Antibody Fv variants against the YjbR protein from Micrococcales

Target, YjbR (possibly a single domain of the protein): MTGEQRWRDVEDLLASLEGVRLHQDPRGRRWCVRGRLVARQIDEATLLVRATPERREALLSRWPTTFSVRPELEAHAKVLADVVEGDLDAVRSSLREAWELQRGDA

Starting antibody Fv: VH: EVQLVESGAEVKKPGSSVKVSCKASGYISRFASNHWVRQAPGQGLEWMGGISPYFGLTYYAQKFQGRVTITADESTSTAYMELSSLRSEDTAVYYCARGRRRFLKLKFVWGQGTTVTVSS VL: QSALTQPASVSGSLGQSVTISCTGTSSDVGDVKYLSWYQQHPGKAPNLMIYETNRQSGVSNRFSGSKSGNTASLTISGLQAEDEADYYCSSYLVLLLIVFGGGTKLTVL

This is the structural model for those sequences.
Amino acid sequence: MTGEQRWRDVEDLLASLEGVRLHQDPRGRRWCVRGRLVARQIDEATLLVRATPERREALLSRWPTTFSVRPELEAHAKVLADVVEGDLDAVRSSLREAWELQRGDA
Amino acid sequence: EVQLVESGAEVKKPGSSVKVSCKASGYISRFASNHWVRQAPGQGLEWMGGISPYFGLTYYAQKFQGRVTITADESTSTAYMELSSLRSEDTAVYYCARGRRRFLKLKFVWGQGTTVTVSS
Amino acid sequence: QSALTQPASVSGSLGQSVTISCTGTSSDVGDVKYLSWYQQHPGKAPNLMIYETNRQSGVSNRFSGSKSGNTASLTISGLQAEDEADYYCSSYLVLLLIVFGGGTKLTVL
């Protein structure tokens, strides 16, 4: 799949998740449910995705070329995902998990 | 290797407009953003705005809001910046840059700069 | 202007080290802030030297970047005459939003 096709696939998935809304502003594109962040585009290839610290460690261990974390994110429940060159099924699963995490806490 | 070629130098009168073009030679990612940065004589770099055509995003620095228009023509690999209601303080070199940020990597390719002189 | 503050000038002697600071505010936007350093010689376009702490291809290991809190630092060791230039820090927040510091003129004595 091309990078364009991979982005379309991820966008369609996020749009299909119940209650997810897309916000666009000077900070870029953000997908939220119930006002809580599910994922945020941070560059042309990368999503910032909500993940518990435990799930983040599992993602980093199993897909070390798809997911990464920066030092300033380590204290936060977030992980970086490579949409363009990463494992697309892993990225899609992480997005569904982020949605479950953010929708269910109310 | 990608090169950016900007349109030639311009001399303009106050109150007029200028439109600078920036054509890419070679392949540029469809995801690349296009930026315009100016530099007045003896002054620092000043970001004017940018466009990301694939993601449908265009943003302008507040200082230029209302006077600047940035567009892109993907079929010709050309970006444009138009600045209206020119004043003498708009005299500067206008750089285009095309950038791609991916993970912890940043790559910018810069044009040669276009000198715009605003004088009566 | 922007929220990035640099000293207007710094100087150092040949062979010595110099550090240029760049201070942002905590209100610099987004969950992730990316800082970079550009070198600009007179009459030329800026040249990206460092993105975060990563030197770009072809950049001497005499140049190093660091971050602590809201402050980034560019250190140039073993100063050479050709290091005399203007240096800009820059912040990238998301796809499009770019902020430049005011620039620092480095003079090699």
């Amino acid at each position: 799949m091309t990078g364009e096709q991979r982005w379309r696939d991820v966008e369609d998935l996020l749009a299909s998740l119940e209650g997810v809304r897309l916000h666009q502003d000077p900070r870029g594109r953000r997908w939220c449910v119930r006002g809580r962040l599910v994922a945020r585009q941070i560059d042309e290839a990368t999503l910032l995705v909500r993940a518990t610290p435990e799930r983040r460690e599992a993602l980093l261990s199993r897909w070390p070329t798809t997911f990464s974390v920066r030092p300033e994110l380590e204290a936060h429940a977030k992980v970086l995902a490579d949409v363009v060159e990463g494992d697309l099924d892993a990225v899609r699963s992480s997005l569904r998990e982020a949605w479950e995490l953010q929708r269910g806490d109310a | 290797e990608v090169q950016l070629v900007e349109s030639g130098a311009e001399v303009k009168k106050p109150g007029s407009s200028v439109k600078v073009s920036c054509k890419a030679s070679g392949y540029i990612s469809r995801f690349a953003s296009n930026h315009w940065v100016r530099q007045a004589p003896g002054q620092g770099l000043e970001w004017m705005g940018g466009i990301s055509p694939y993601f449908g995003l265009t943003y302008y620095a507040q200082k230029f809001q209302g006077r600047v228009t940035i567009t892109a023509d993907e079929s010709t690999s050309t970006a444009y910046m138009e600045l209206s209601s020119l004043r003498s303080e708009d005299t500067a070199v206008y750089y285009c840059a095309r950038g791609r940020r991916r993970f912890l990597k940043l790559k910018f390719v810069w044009g040669q700069g276009t000198t715009v002189t605003v004088s009566s | 202007q922007s929220a990035l503050t640099q000293p207007a000038s710094v100087s150092g002697s040949l062979g010595q080290s110099v550090t240029i600071s760049c201070t942002g505010t905590s209100s610099d936007v987004g969950d992730v802030k990316y800082l970079s350093w550009y070198q600009q010689h007179p009459g030329k376009a800026p040249n990206l030297m460092i993105y975060e702490t990563n030197r770009q291809s072809g950049v001497s290991n005499r140049f190093s970047g660091s971050k602590s809190g809201n402050t980034a630092s560019l250190t140039i060791s073993g100063l050479q005459a050709e290091d005399e230039a203007d240096y800009y820090c820059s912040s990238y927040l998301v796809l499009l939003l770019i902020v430049f510091g005011g620039g620092t003129k480095l003079t090699v004595l």

The modelled site includes the target's helical residues Glu4, Trp7 and Arg8, the strand and loop segments from Gln24 to Arg29 and from Arg40 to Thr46, and a patch around Arg70, Glu72, Leu73 and Lys78. Numbering is sequential along each chain and follows no antibody scheme. All structures and effects on binding described here come from prediction, and none from a laboratory test. The starting design cannot be placed on the target with confidence.

Round 1 tests heavy-chain p.Phe55Ile, which gives a predicted loss in affinity. A branched aliphatic side chain replaces an aromatic ring in CDR-H2. Neither version docks reliably, so contacts cannot explain the loss, and the starting design remains the parent sequence.

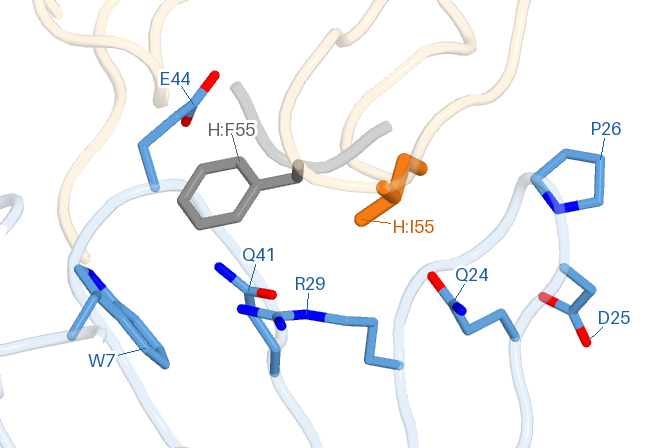
Heavy-chain p.Phe55Ile, with the old side chain in gray, the new one in orange, and target residues including Trp7, Arg29, Gln41 and Glu44 in blue. The close-ups each come from a single predicted structure, whose polar contacts are dashed; only those that persist from model to model count as bonds in the text.

In round 2, after light-chain p.Leu95His, predicted binding deteriorates. The mutation puts a polar ring in place of a hydrophobic side chain in CDR-L3, but the binding geometry is too uncertain to supply a reason. Leucine stays.

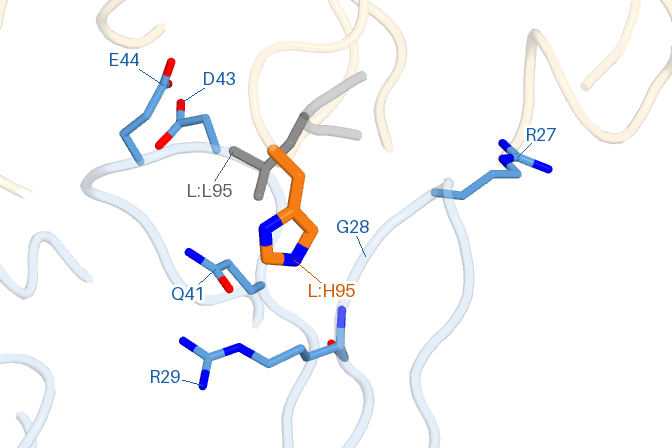
Light-chain p.Leu95His with target Arg27, Gln41, Asp43 and Glu44.

Round 3 compares heavy-chain p.Arg100Leu with the parent sequence, and neither is predicted to bind better. The mutation removes a positive charge from CDR-H3, again without a dependable complex to interpret. It is not kept.

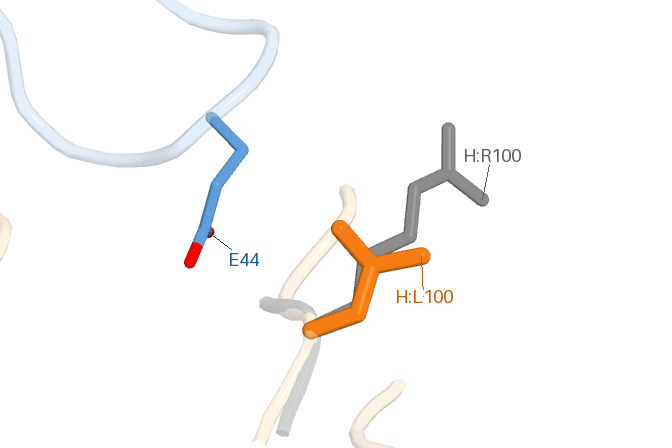
Heavy-chain p.Arg100Leu with target Glu44.

In round 4, the heavy-chain p.Tyr54Phe variant has a higher modelled affinity than the parent sequence. The antibody now takes up a defined position, with this CDR-H2 ring against target Glu4, Trp7 and Arg8 and its backbone hydrogen-bonded to Arg8. Only a hydroxyl has gone, which suggests that this polar group fits poorly against the helix. The mutation is carried forward.

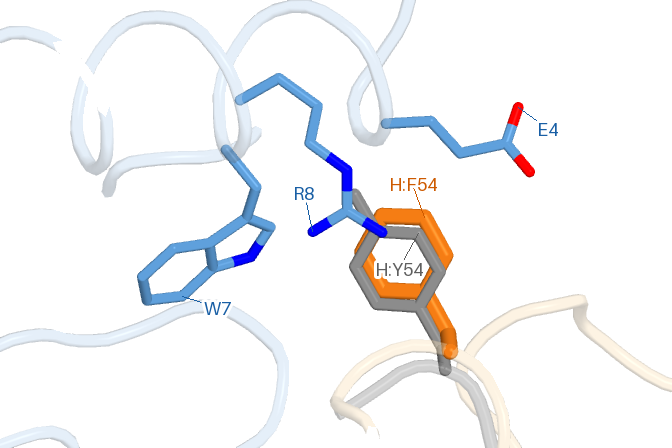
Heavy-chain p.Tyr54Phe with target Glu4, Trp7 and Arg8.

In round 5, heavy-chain p.Phe31Leu leaves predicted affinity higher. In CDR-H1, leucine keeps the contacts with target Gly3, Glu4 and Trp7 but gives up Glu44. That glutamate gains a hydrogen bond from heavy-chain Ser33, and its salt bridge passes from heavy-chain Arg100 to Arg101. Heavy-chain Phe55 also reaches target Arg29, although CDR-H3 loses hydrogen bonds to target Ile42 and Asp43. The smaller side chain may leave room for polar partners around the glutamate. This variant becomes the parent sequence.

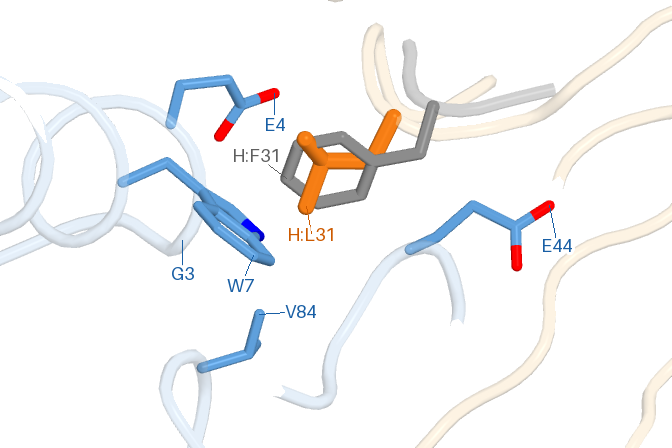
Heavy-chain p.Phe31Leu with target Gly3, Glu4, Trp7 and Glu44.

In round 6, the computed effect of heavy-chain p.Arg100Thr + light-chain p.Val94Gly on binding is an improvement. The arginine only grazes target Val84, whereas threonine rests against Glu44. In CDR-L3, glycine gives up most of valine's contact with target Arg27, while neighboring light-chain Leu95 gains a backbone-to-backbone hydrogen bond with that residue. Heavy-chain Arg102 picks up target Ala45 and Glu85, and some packing on target Thr66, Phe67 and Arg70 is lost. Smaller residues may let both loops settle better, but neither mutation can be credited alone. Both are kept.

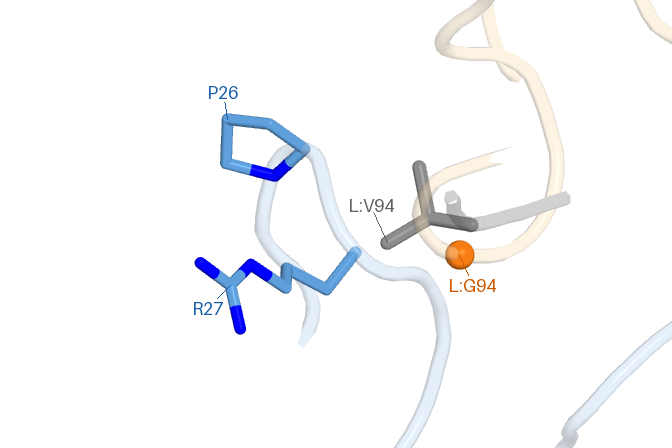
Light-chain p.Val94Gly with target Pro26 and Arg27.

Round 7 tests heavy-chain p.Phe103Gly, which gives a predicted gain in affinity. This CDR-H3 position loses its packing against target Thr46 and Leu80 but retains its backbone hydrogen bond to Asp43. Among other shifts, heavy-chain Arg101 trades its salt bridge with target Glu44 for a hydrogen bond to the Ile42 backbone, and heavy-chain Leu31 and Leu57 reach target Glu44 and Arg29, respectively. Backbone fit plausibly matters more here than the ring does. Glycine is carried forward.

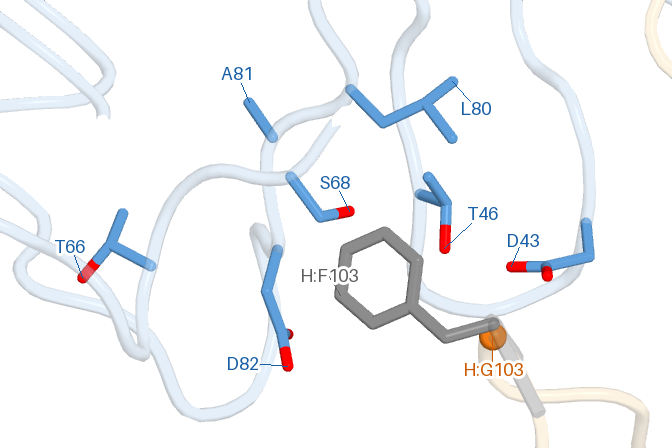
Heavy-chain p.Phe103Gly with target Asp43, Thr46 and Leu80.

In round 8, after heavy-chain p.Leu31Tyr, modelled binding weakens. Tyrosine covers the same target residues as leucine and adds hydrogen bonds to the backbone of Gly3 and Glu4, while heavy-chain Arg30 forms a salt bridge with target Glu4. However, the bond between heavy-chain Ser33 and target Glu44 disappears. It is also absent with phenylalanine at position 31, so an aromatic ring may crowd this corner. Leucine stays.

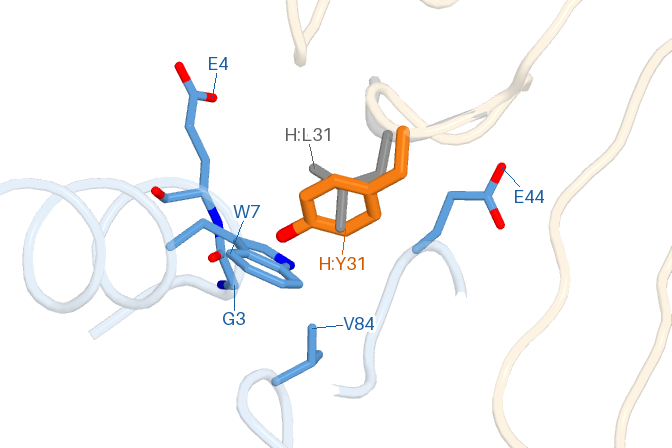
Heavy-chain p.Leu31Tyr with target Gly3, Glu4, Trp7 and Glu44.

Round 9 sets heavy-chain p.Phe55Met against the parent sequence, and the better predicted binder is the parent. Methionine still meets target Trp7, Arg29 and Gln41, but both it and heavy-chain Leu31 lose touch with target Glu44. Together with the isoleucine result, this suggests that a broad, flat ring fills the space better than an aliphatic chain. Phenylalanine is retained.

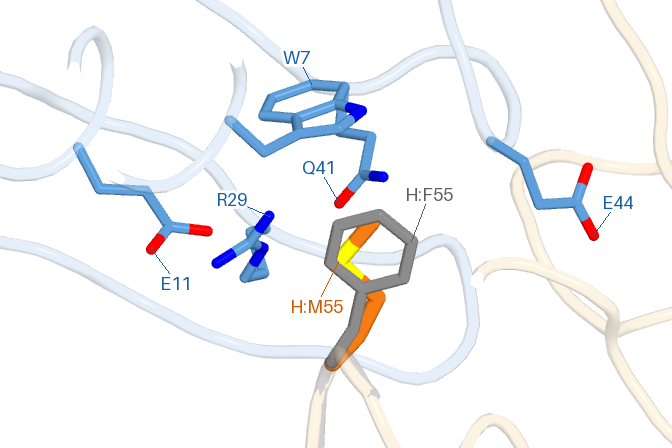
Heavy-chain p.Phe55Met with target Trp7, Arg29, Gln41 and Glu44.

In round 10, the light-chain p.Val32Ile variant has about the same computed affinity as the parent sequence. The longer CDR-L1 side chain adds target Leu80 to its contacts with Arg70 and Leu73. Other contacts come and go, including the loss of the backbone hydrogen bond from light-chain Gly30 to target Lys78. The changes may cancel, and valine stays.

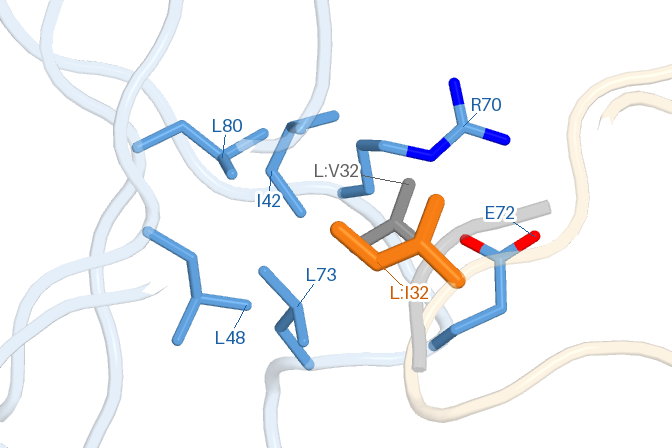
Light-chain p.Val32Ile with target Arg70, Leu73 and Leu80.

In round 11, heavy-chain p.Tyr59Leu + light-chain p.Tyr34Phe leaves expected affinity lower. In CDR-H2, tyrosine lies against target Asp25 and Pro26 and hydrogen-bonds to the Asp25 backbone, while leucine keeps only Pro26. In CDR-L1, phenylalanine preserves the packing against target Ile42 and Arg70. The contacts point toward the heavy-chain mutation as the cause, though it is not tested alone. Neither is kept.

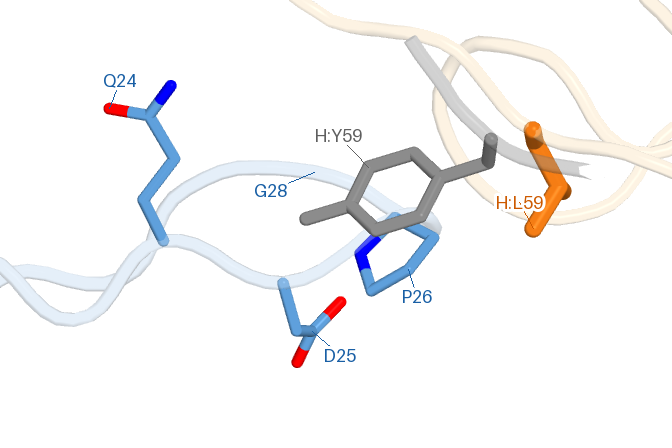
Heavy-chain p.Tyr59Leu with target Gln24, Asp25, Pro26 and Gly28.

In round 12, the predicted effect of heavy-chain p.Lys105Arg on binding is neutral. The CDR-H3 lysine has no lasting contact with the target, whereas arginine forms a salt bridge with target Glu85. Such a pair may add little where water competes for both charges. The parent sequence is unchanged.

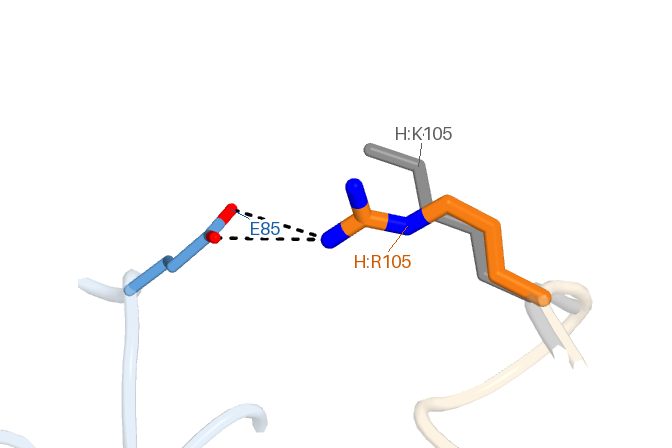
Heavy-chain p.Lys105Arg with target Glu85.

Round 13 tests heavy-chain p.Arg30Asn, which gives essentially no change in predicted affinity. Both side chains lie against target Glu4 from CDR-H1, and asparagine adds a hydrogen bond to it, perhaps merely replacing one with water. Arginine stays.

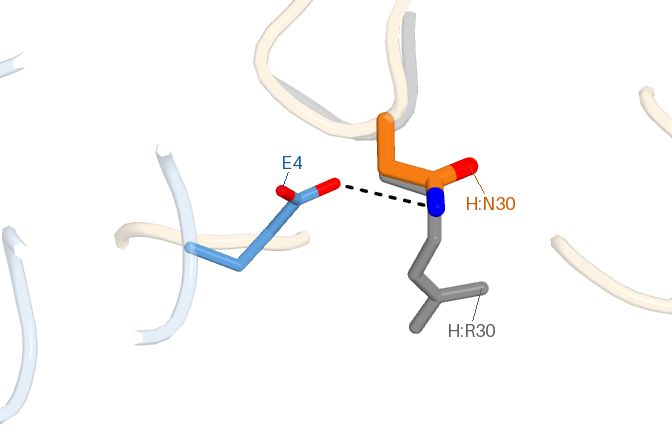
Heavy-chain p.Arg30Asn with target Glu4.

In round 14, after light-chain p.Leu95Pro, computed binding remains comparable. Proline, which has no backbone NH, loses the hydrogen bond with target Arg27. It keeps target Gln41 and Asp43 and exchanges Glu44 for Gly28, while light-chain Leu93 settles against target Arg27. The new packing may offset the lost bond. The mutation is not carried forward.

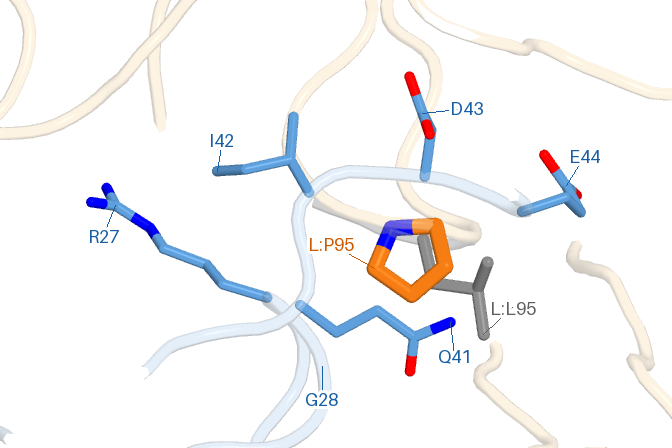
Light-chain p.Leu95Pro with target Arg27, Gly28, Gln41, Asp43 and Glu44.

Round 15 compares heavy-chain p.Arg102Tyr with the parent sequence, and neither emerges as the better predicted binder. In CDR-H3, tyrosine extends the contact from target Ala45 to Glu44 and Val84. The contacts do not explain why the wider coverage brings no benefit, and arginine is retained.

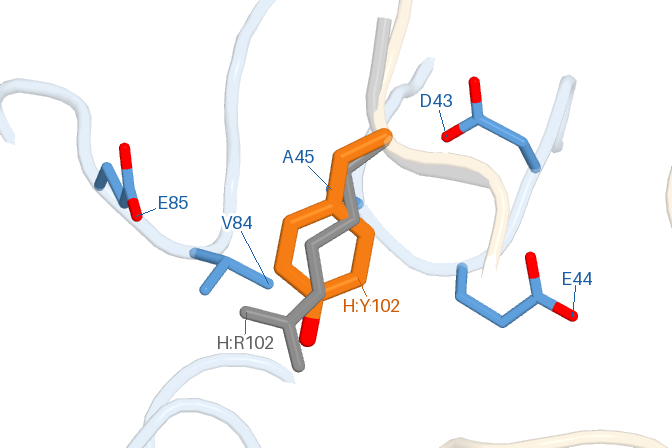
Heavy-chain p.Arg102Tyr with target Glu44, Ala45 and Val84.

In round 16, the heavy-chain p.Arg30Asp variant roughly matches the parent sequence in modelled affinity. Aspartate still touches target Glu4, although this brings like charges together. Positive, neutral and negative residues all fare similarly here, suggesting a position well screened by solvent. The parent sequence stands.

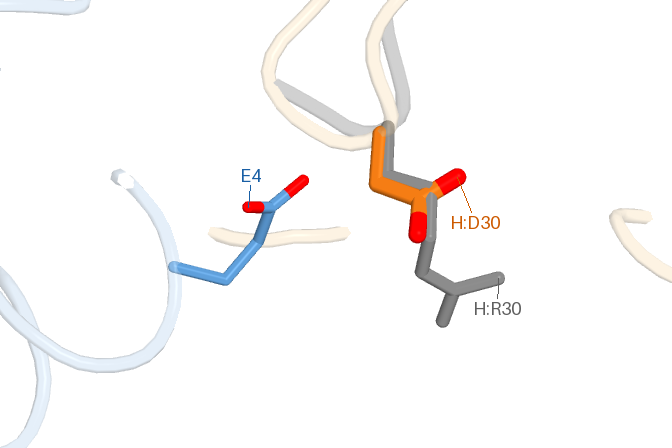
Heavy-chain p.Arg30Asp with target Glu4.

In round 17, heavy-chain p.Phe55Thr + light-chain p.Leu93Tyr leaves predicted affinity far lower. Threonine retains target Arg29 but loses Trp7, Gln41 and Glu44, and adjacent heavy-chain Phe54 loses its backbone hydrogen bond to target Arg8. In CDR-L3, leucine only brushes target Pro26 and Arg27, and tyrosine makes no consistent contact. Losing the heavy-chain ring is the likelier cause, given the other substitutions there, but a light-chain contribution cannot be excluded. Both mutations are dropped.

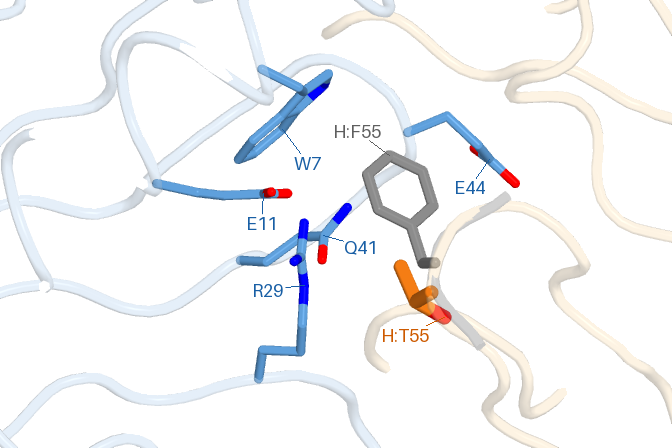
Heavy-chain p.Phe55Thr with target Trp7, Arg29, Gln41 and Glu44.

The best design overall is the one from round 7, carrying heavy-chain p.Phe31Leu + p.Tyr54Phe + p.Arg100Thr + p.Phe103Gly and light-chain p.Val94Gly. It is predicted to bind far better than the start, and its interface is modelled with confidence.

Final design: VH: EVQLVESGAEVKKPGSSVKVSCKASGYISRLASNHWVRQAPGQGLEWMGGISPFFGLTYYAQKFQGRVTITADESTSTAYMELSSLRSEDTAVYYCARGTRRGLKLKFVWGQGTTVTVSS VL: QSALTQPASVSGSLGQSVTISCTGTSSDVGDVKYLSWYQQHPGKAPNLMIYETNRQSGVSNRFSGSKSGNTASLTISGLQAEDEADYYCSSYLGLLLIVFGGGTKLTVL

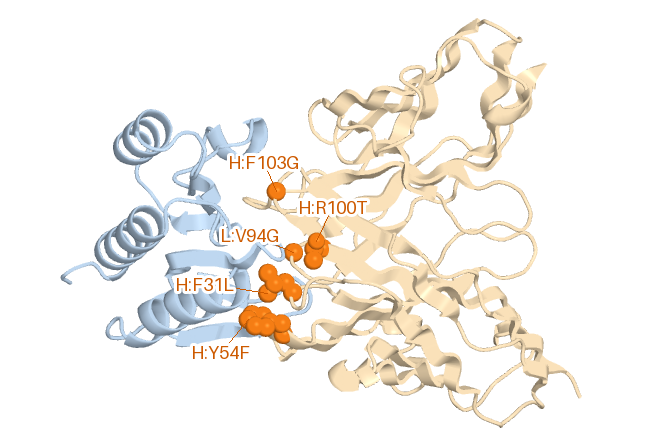
The whole final complex, with the target in pale blue, the binder in pale orange and side chains that differ from the start as orange spheres.

The predictions favor a hydrophobic cluster around target Trp7, made of heavy-chain Leu31, Phe54 and Phe55. Beside it, target Ile42 to Glu44 is held by heavy-chain hydrogen bonds from Ser33, Arg101 and the Gly103 backbone, with Arg101 also forming a salt bridge to target Asp43. Small residues suit the CDR3 loops at particular points: glycine at heavy-chain 103 and, as a pair, threonine at heavy-chain 100 with glycine at light-chain 94. Heavy-chain Tyr59 appears worth keeping for its bond to target Asp25, and light-chain 95 accepts nonpolar leucine or proline. Light-chain Asp28 and Asp31 pair with target Arg27, light-chain Glu52 with target Arg70, and light-chain Lys67 with target Glu72, although no round tests these salt bridges.

The predictions disfavor aromatic bulk at heavy-chain 31 and 103, a ring hydroxyl at heavy-chain 54, loss of the ring at heavy-chain 55, and histidine at light-chain 95. Extra contacts at heavy-chain 30, 102 and 105 or light-chain 32 leave expected affinity about where it is, so the predictions favor a close fit around target Trp7 and Glu44 over further contacts at those positions.